# Designing a three-helix binder for the protein component of ribonuclease P

Ribonuclease P trims the leading end of precursor transfer RNAs, and in bacteria a small protein assists its catalytic RNA. Our target is that protein component, from the Bacteroidota/Chlorobiota group.

Target sequence: MSQKLPKSEILRSKKIIQELFQASSSFLYLYPLQIRWISGKAGNSESNTFPQVLFVVPKKKFKKAVLRNLLRRRLKEVYRKNKASFAEKLFQMQYLAIIYIAKEPLSYQEIEKSFCTLLSKETEPKKSE

The binder is a 91-residue minibinder built from three helices.

Starting design: QSLKEKVIKKADELDKEFQALLKEATKKAKEKGVDLKDFFEKAKEKFSKTKKKILEDVKNGDLPPEKLERKFNYLNSLIIGVEVLLDMIDQ

The two are predicted to dock like this:
């Protein structure tokens, strides 16, 4: 409950964030979330290393900082509590973004359901045809 | 028939949202001296292509829910990408 994410798992590089959000990047979408990732190199999954992760609540949809911080905390908590259950999948990723895409604040439980479902899906999603 | 009209309306609404957002993000990038021209041009190109495919599918009556959902999810992903970059520039 009080366990924070290690500093080594916090994504801060603006260059990498820009790469995660390129038009060609991989993503999966399940309301109220979108996730995006960049896969690790061939040996990354053997190292059992969790990705560096970014939690995004777009400012355009939520003007009040208090609300954005609340939603970001919910995203962090959902990830922190569930990451071990999806370790095998997450070890395949080097960088991960978890993005809140709903226009209204949803409960922890609604967010958690979406996150767990998204992480249960196959990692090779098809992009636009 | 009503389904076709709903799909076209949704695509046009997303296009309006995207164009407004892109204009705002382009202006902010210029103000901050950040070079994101290639990012915005690729996003614009992909959005236009995908919208065109949606409209062609509608014209041809090719409306399977899974196929449409993937294309709309992709349009939303392009919008989200520009939103995130705009937020990042604002930092």
């Amino acid at each position: 409950m009080s366990q924070k994410l290690p500093k080594s798992e916090i994504l801060r590089s603006k260059k990498i964030i820009q790469e995660l959000f390129q038009a060609s990047s991989s993503f999966l979408y399940l309301y109220p979330l979108q996730i995006r990732w960049i896969s690790g190199k061939a040996g990354n999954s053997e190292s059992n290393t969790f990705p560096q992760v970014l939690f995004v609540v777009p400012k355009k949809k939520f003007k009040k900082a208090v609300l954005r911080n609340l939603l970001r905390r919910r995203l962090k908590e959902v990830y922190r509590k569930n990451k071990a259950s999806f370790a095998e999948k997450l070890f395949q990723m080097q960088y991960l973004a978890i993005i809140y895409i709903a226009k209204e604040p949803l409960s922890y439980q609604e967010i958690e359901k979406s996150f767990c479902t998204l992480l249960s899906k196959e990692t090779e999603p098809k992009k636009s045809e | 028939q009503s389904l076709k009209e709903k799909v076209i309306k949704k695509a046009d609404e997303l296009d309006k949202e995207f164009q407004a957002l892109l204009k705002e993000a382009t202006k902010k990038a210029k103000e901050k001296g950040v070079d994101l021209k290639d990012f915005f041009e690729k996003a614009k190109e992909k959005f236009s292509k995908t919208k065109k495919k949606i409209l062609e599918d509608v014209k041809n009556g090719d409306l399977p829910p899974e196929k449409l959902e993937r294309k709309f999810n992709y349009l939303n992903s392009l919008i989200i990408g520009v939103e995130v970059l705009l937020d990042m520039i604002d930092q």

Every structure here, and every verdict on binding, comes from computation and not from an experiment.

In the starting model, helix 3 of the binder does much of the work. Its Asn73, Tyr74 and Ser77 lie along the target's Tyr29 and Phe27, and the Ser77 backbone hydrogen-bonds to Arg36. Further along, Leu78 covers the target's Ala23, Ile80 meets Ile101, Val84 meets Phe21, Leu85 meets Gln18, and Met88 reaches Lys14 and Ile17. Two acids face a basic patch: Glu83 forms a salt bridge with Lys61, and Asp87 hydrogen-bonds to the backbone of Lys59. Helix 2 adds Phe39 against Phe21 and Gln22, Lys46 against Ala23, and Lys53, which hydrogen-bonds to the backbone of Glu129. Leu21 in helix 1 rests on Lys60, and Leu36, in a loop, on Gln18.

Each mutant below changes the incumbent, meaning the best design so far. Its mutations carry forward only if it replaces the incumbent.

1. The first mutant is K42M/L78A/D87V. In the incumbent, Lys42 on helix 2 only grazes the target's Ala23, Leu78 covers that same alanine, and Asp87 hydrogen-bonds to the backbone of Lys59. The combination is computed to be strongly unfavorable, and the starting design remains the incumbent. The model no longer places the binder dependably, so there are no new contacts to read. Trimming Leu78 and removing the charge of Asp87 could each plausibly hurt, but the mutations were not separated.

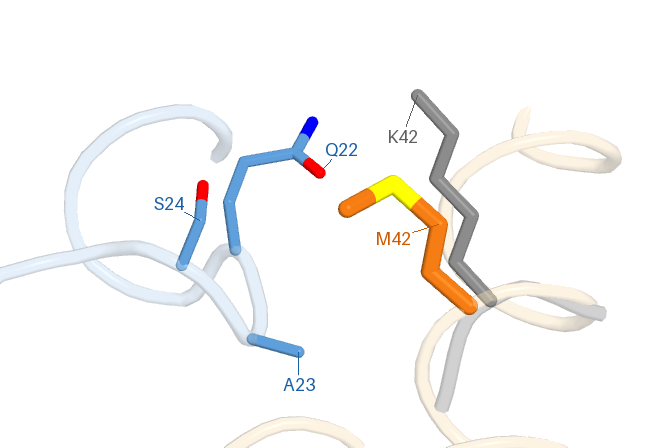
K42M near the target's Gln22, Ala23 and Ser24, with the old side chain in gray, the new one in orange and the target's residues in blue. Throughout, dashed lines are the polar contacts of just the one model drawn; the text counts only contacts that most of the models share.

2. Next comes F39T/K42V/E83F. Phe39 sits against the target's Phe21 and Gln22, Lys42 grazes Ala23, and Glu83 pairs with Lys61. This mutant is computed to be unfavorable, so the incumbent stands. Thr39 holds no lasting contact, Val42 still only grazes Ala23, and Phe83 lies on Lys60 instead of pairing with Lys61. Met88 gains contact with Gln18. The likeliest loss is at position 39, where threonine is much smaller than phenylalanine, though the trial cannot prove it.

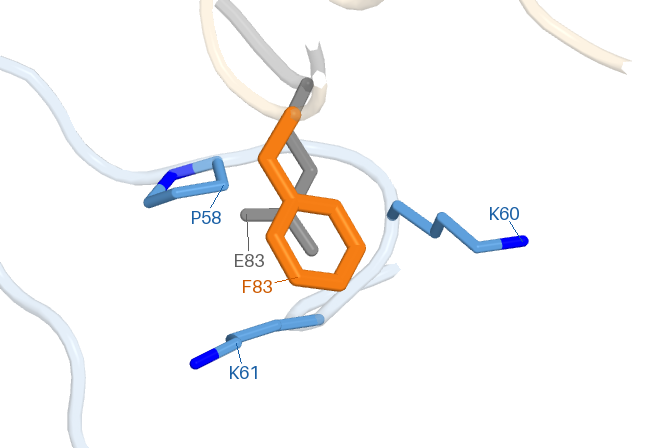
E83F beside the target's Pro58, Lys60 and Lys61.

3. E83P tests position 83 alone, again replacing the glutamate that pairs with the target's Lys61. By itself, the mutation is computed to be unfavorable, and the incumbent is kept. Pro83 rests on Lys60, and the salt bridge is gone. Proline also fits poorly within a helix, which is a probable part of the cost.

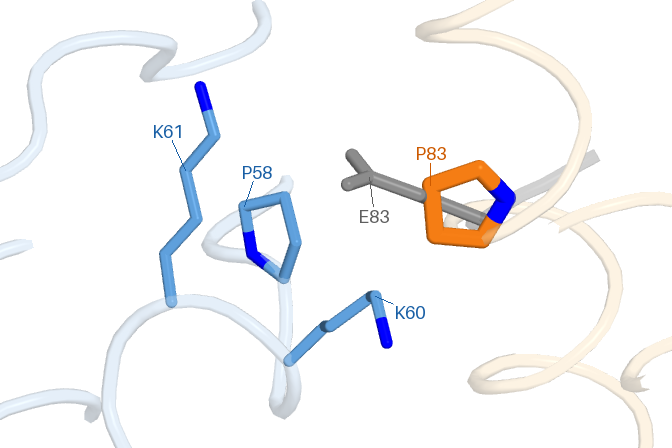
E83P beside the target's Pro58, Lys60 and Lys61.

4. F39Y/K53P/Y74I touches two helices. Phe39 contacts the target's Phe21 and Gln22, Lys53 hydrogen-bonds to the backbone of Glu129, and Tyr74 does the same to Ala23 while lying on Phe27. The prediction is again unfavorable, with no change of incumbent. Tyr39 shifts to Gln18 and Gln22, Pro53 makes no stable contact, and Ile74 keeps Phe27 but cannot replace the side-chain hydrogen bond. Those lost polar contacts may contribute, but the blame cannot be divided among the three.

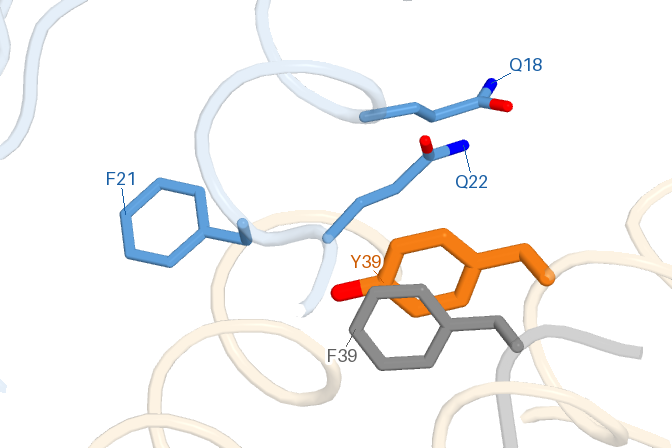
F39Y near the target's Gln18, Phe21 and Gln22.

5. K67I changes a helix 3 lysine that has no stable contact with the target. The mutant is computed to be neutral, about level with the incumbent, which stays in place. Ile67 makes no stable contact either, while Asp90 of the binder picks up a salt bridge with the target's Lys59. The simplest reading is that position 67 lies outside the working interface, and that the extra salt bridge brings no clear predicted gain.

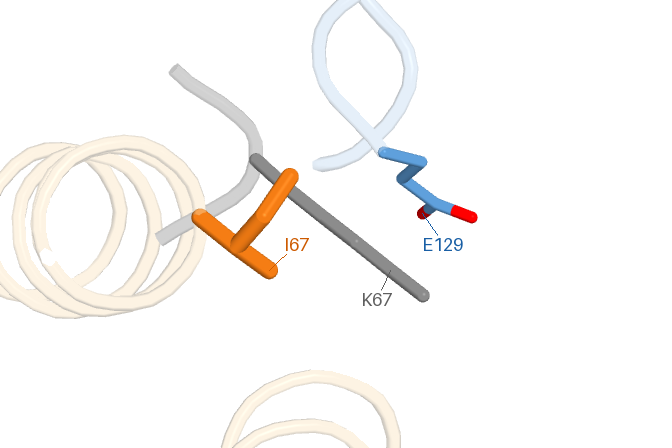
K67I, drawn with the target's Glu129.

6. In K42Q/Y74W/L78D, Lys42 starts with its slight touch on the target's Ala23, Tyr74 with its hydrogen bond to the Ala23 backbone and its packing on Phe27, and Leu78 with its cover over Ala23. Together the changes are computed to be unfavorable, so none is kept. Gln42 brushes Gln22, Trp74 still lies on Phe27 but without the hydrogen bond, and Asp78 has no stable contact. An acid is a poor substitute for leucine against a small nonpolar residue, which may explain part of the result.

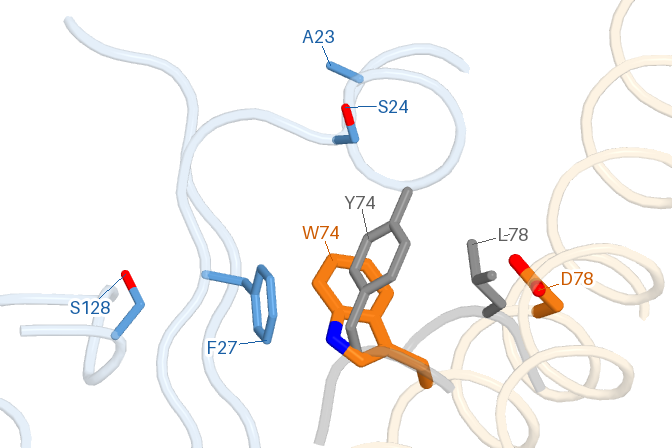
Y74W and L78D near the target's Ala23, Ser24, Phe27 and Ser128.

7. G81D is a single mutation in helix 3, where Gly81 lies close to the target's Phe21 and Arg36 with only slight contact. It is computed to be strongly unfavorable, and the incumbent holds. The binder loses its dependable placement altogether. Arg36 might seem to invite an acid, but the added bulk and charge probably do not fit where glycine had no side chain at all.

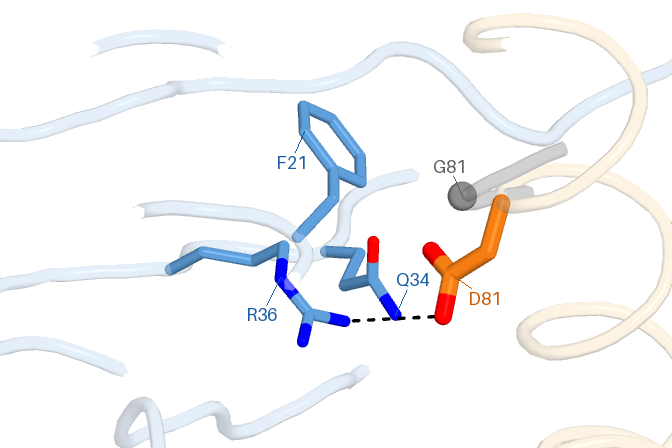
G81D near the target's Phe21, Gln34 and Arg36.

8. L36I/K42E/T50I begins with Leu36 resting on the target's Gln18, Lys42 grazing Ala23, and Thr50 making no stable contact. The mutant is computed to be unfavorable and is set aside. Ile36 has only a light touch on Gln18, Glu42 brushes Gln22, and Ile50 remains without a stable contact, although Tyr74 now packs on Ala23. The weakened contact at position 36 is a reasonable suspect, but no more than that.

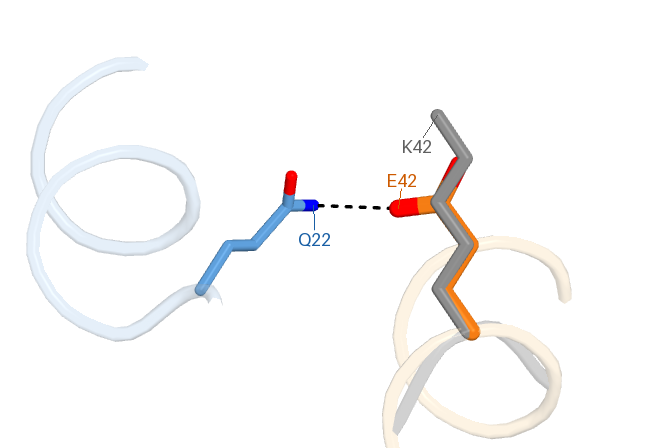
K42E near the target's Gln22, with the old binder laid onto the new pose.

9. F39Y returns alone, replacing the phenylalanine that sits on the target's Phe21 and Gln22. Even in isolation the mutation is computed to be unfavorable, and Phe39 stays. Tyr39 contacts Gln18 and Gln22 but not Phe21. The two side chains are similar in size, so the added hydroxyl, a polar group beside a nonpolar aromatic residue, is the probable problem.

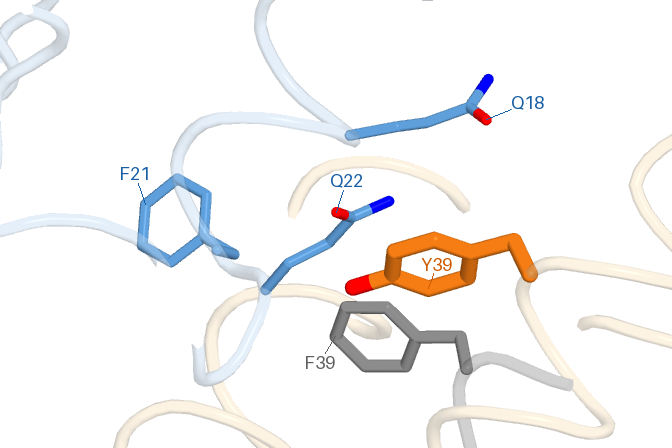
F39Y alone, near the target's Gln18, Phe21 and Gln22.

10. E83H/L85F/D87L rewrites one stretch of helix 3. Glu83 pairs with the target's Lys61, Leu85 rests on Gln18, and Asp87 hydrogen-bonds to the backbone of Lys59. The set is computed to be strongly unfavorable, leaving the incumbent unchanged. No dependable placement survives, so the new side chains cannot be assigned contacts. Two acids facing a lysine-rich patch are lost at once, a plausible cost, while the larger Phe85 may add strain of its own.

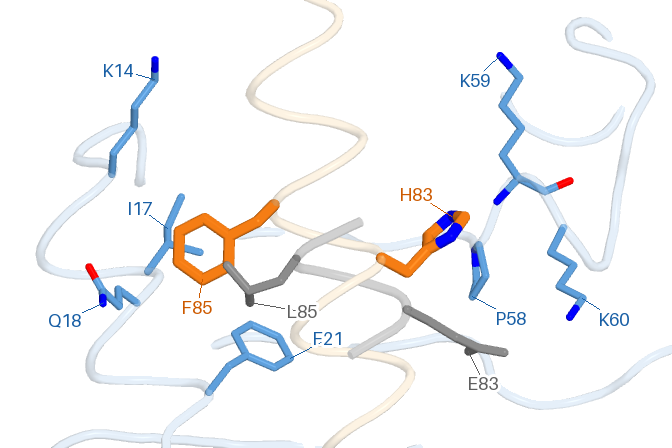
E83H and L85F near the target's Lys14, Ile17, Gln18, Phe21, Pro58, Lys59 and Lys60.

11. K27E/K46E/E69R mostly shuffles charge. Lys27 and Glu69 make no stable contact with the target, while Lys46 packs on Ala23. The outcome is computed to be neutral, and the incumbent remains. Glu46 still packs on Ala23, the other two positions stay free of stable contacts, and Leu85 gains contact with Phe21. Since Ala23 has no charge, it is unsurprising that either a lysine or a glutamate can lie against it.

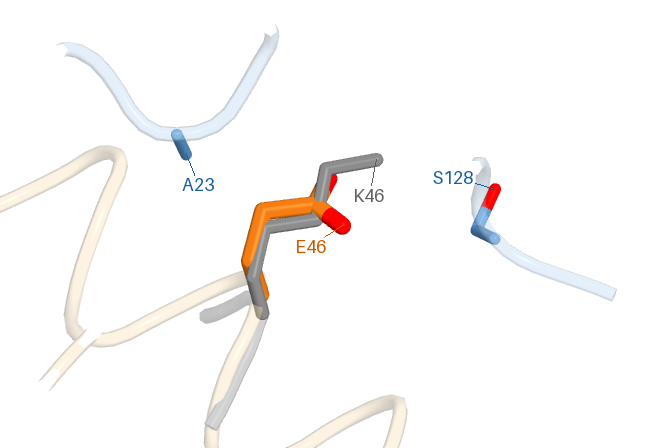
K46E near the target's Ala23 and Ser128.

12. Y74D, a single mutation, removes the tyrosine that hydrogen-bonds to the target's Ala23 backbone and packs on Phe27. Surprisingly, it is computed to be neutral, though that is not enough to displace the incumbent. Asp74 only grazes Phe27 and has lost the hydrogen bond to Ala23. Ser77, however, gains a hydrogen bond to Gln34, which may offset some of the loss.

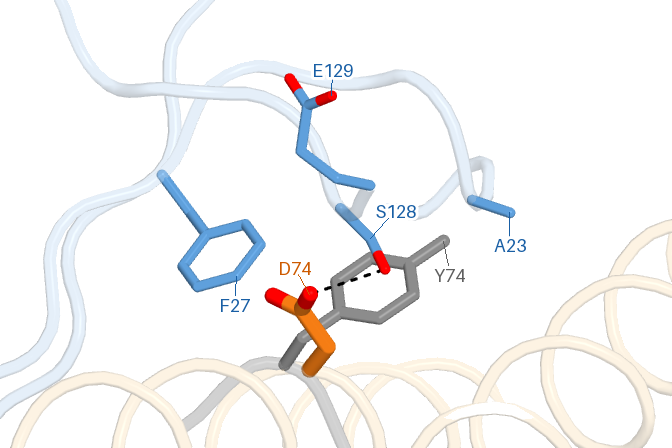
Y74D near the target's Ala23, Phe27, Ser128 and Glu129.

13. E83A replaces the glutamate that pairs with the target's Lys61 with a small, uncharged side chain. The mutation is computed to be favorable, and the E83A mutant becomes the incumbent. Ala83 rests on Lys60, and the salt bridge disappears. Phenylalanine and proline touched the same lysine in less successful mutants, so that contact alone does not explain the gain. Alanine may suit the spot because it is both small and at ease in a helix.

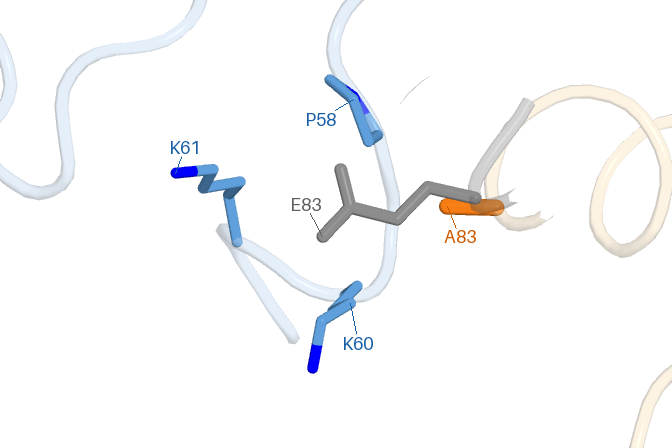
E83A beside the target's Pro58, Lys60 and Lys61.

14. S77Y, made on the E83A incumbent, enlarges a serine that packs on the target's Phe27 while its backbone hydrogen-bonds to Arg36. The change is computed to be unfavorable and is not kept. Yet Tyr77 makes a broad set of contacts: its side chain hydrogen-bonds to the backbones of Gln22 and Ser25 and packs on Ala23, Ser25, Phe27 and Arg36. The backbone bond to Arg36 survives, and Val84 reaches Val56. More contact is evidently not always better; the bulk may carry a cost that the contacts do not show.

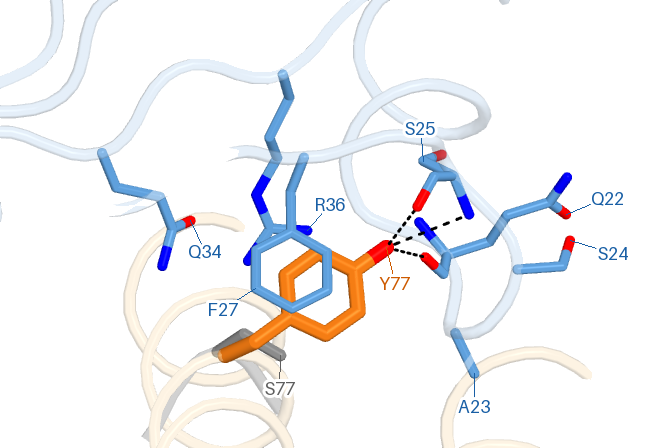
S77Y among the target's Gln22, Ala23, Ser24, Ser25, Phe27, Gln34 and Arg36.

15. K53E/L78T/D87Q starts from Lys53 packed on the target's Glu129, Leu78 on Ala23, and Asp87 both packed on Lys59 and hydrogen-bonded to its backbone. This mutant is computed to be unfavorable, so E83A remains the only change carried forward. Glu53 loses its stable contact, as expected for an acid facing an acid, and Thr78 barely reaches Ala23. Gln87 does well on paper, hydrogen-bonding to the backbones of Val57 and Lys59 and packing on Pro58 and Lys59. Elsewhere, Glu17 gives up its salt bridge with Lys60, Glu24 takes one up, Ser77 gains a hydrogen bond to Arg36, and Phe39 loses Gln18.

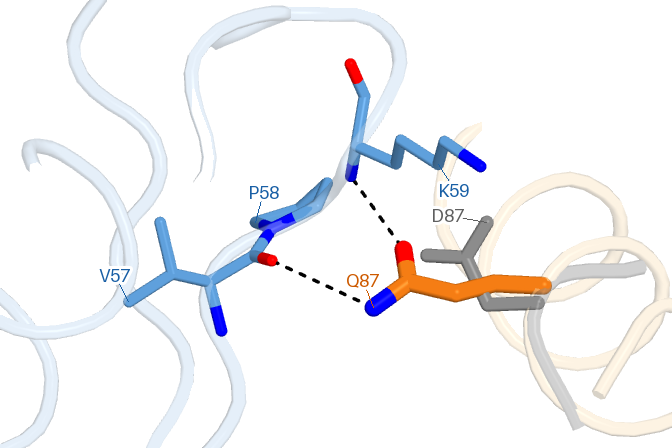
D87Q near the target's Val57, Pro58 and Lys59.

16. F39M/K53R/N73Q starts from Phe39 on the target's Gln18, Phe21 and Gln22, Lys53 on Glu129, and Asn73 on Tyr29. The combination is computed to be favorable, and all three mutations join E83A in the new incumbent. Met39 keeps Gln18 and Gln22, Arg53 only grazes Glu129, and Gln73 still packs on Tyr29. Val84 reaches Val56, and Leu85 reaches Phe21. Methionine keeps position 39 nonpolar, which may help, but the gain belongs to the set.

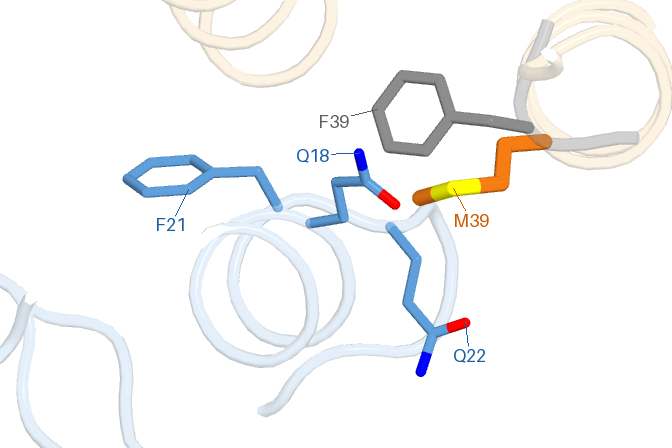
F39M near the target's Gln18, Phe21 and Gln22.

17. M39H/L85S/D90E alters Met39, which packs on the target's Gln18 and Gln22, Leu85, which packs on Gln18 and Phe21, and Asp90, which grazes Lys59. The mutant is computed to be unfavorable, and the incumbent survives. His39 only brushes Phe21 and Gln22, Ser85 has no stable contact, and Glu90 grazes Lys59 much as before. Ala83 also loses Lys60, and Val84 loses Val56. Replacing two nonpolar side chains with more polar ones is the likely weakness.

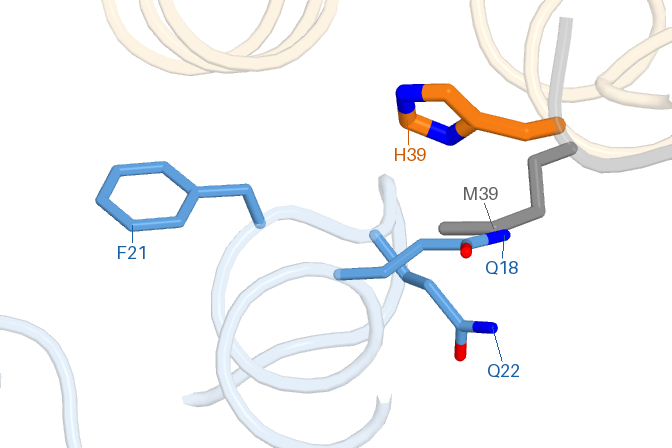
M39H near the target's Gln18, Phe21 and Gln22.

The best design overall is therefore the starting sequence with F39M/K53R/N73Q/E83A, predicted to be far better than the start.

Best design: QSLKEKVIKKADELDKEFQALLKEATKKAKEKGVDLKDMFEKAKEKFSKTKKRILEDVKNGDLPPEKLERKFQYLNSLIIGVAVLLDMIDQ

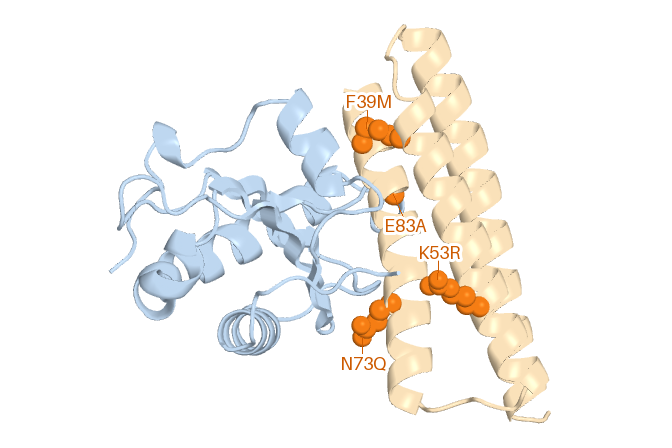
The whole final complex, with the target in pale blue, the binder in pale orange and the side chains that differ from the start as orange spheres.

## What this target wants from a binder

The predictions favor a helix 3 that lies closely against the target, with nonpolar side chains where it meets nonpolar surface. Leu78 over Ala23 and Leu85 by Gln18 and Phe21 are best left as leucine: every mutant that changed either one did worse, though always alongside other mutations. Val84, Ile80 and Met88 extend this surface toward Phe21, Ile101 and Ile17, but were never varied.

Small residues matter too. Gly81 should stay glycine, since aspartate alone was strongly unfavorable, and Ser77 is preferred to tyrosine despite tyrosine's many contacts. At position 83, alanine is favored over the original glutamate, while proline alone did worse; phenylalanine and histidine failed only in combinations.

At position 39, the predictions favor a nonpolar side chain large enough to reach Gln18 and Gln22. Methionine appeared in a successful set, tyrosine alone was unfavorable, and threonine and histidine fell in unsuccessful sets.

Charge needs more care. Asp87 beside Lys59 is worth keeping, because every set that replaced it did worse, even with glutamine making good contacts. Yet the salt bridge from Glu83 to Lys61 proved dispensable. Near Glu129, a basic residue at position 53 looks safer than glutamate or proline, again judged only from combinations.

Some positions look tolerant. Position 67 accepts isoleucine, position 46 accepts glutamate within a neutral set, and position 74 accepts aspartate, although isoleucine and tryptophan there appeared in unfavorable sets. What to avoid, above all, is bulk or charge at Gly81, polar groups where the binder meets Phe21, and the assumption that more contacts mean stronger predicted binding.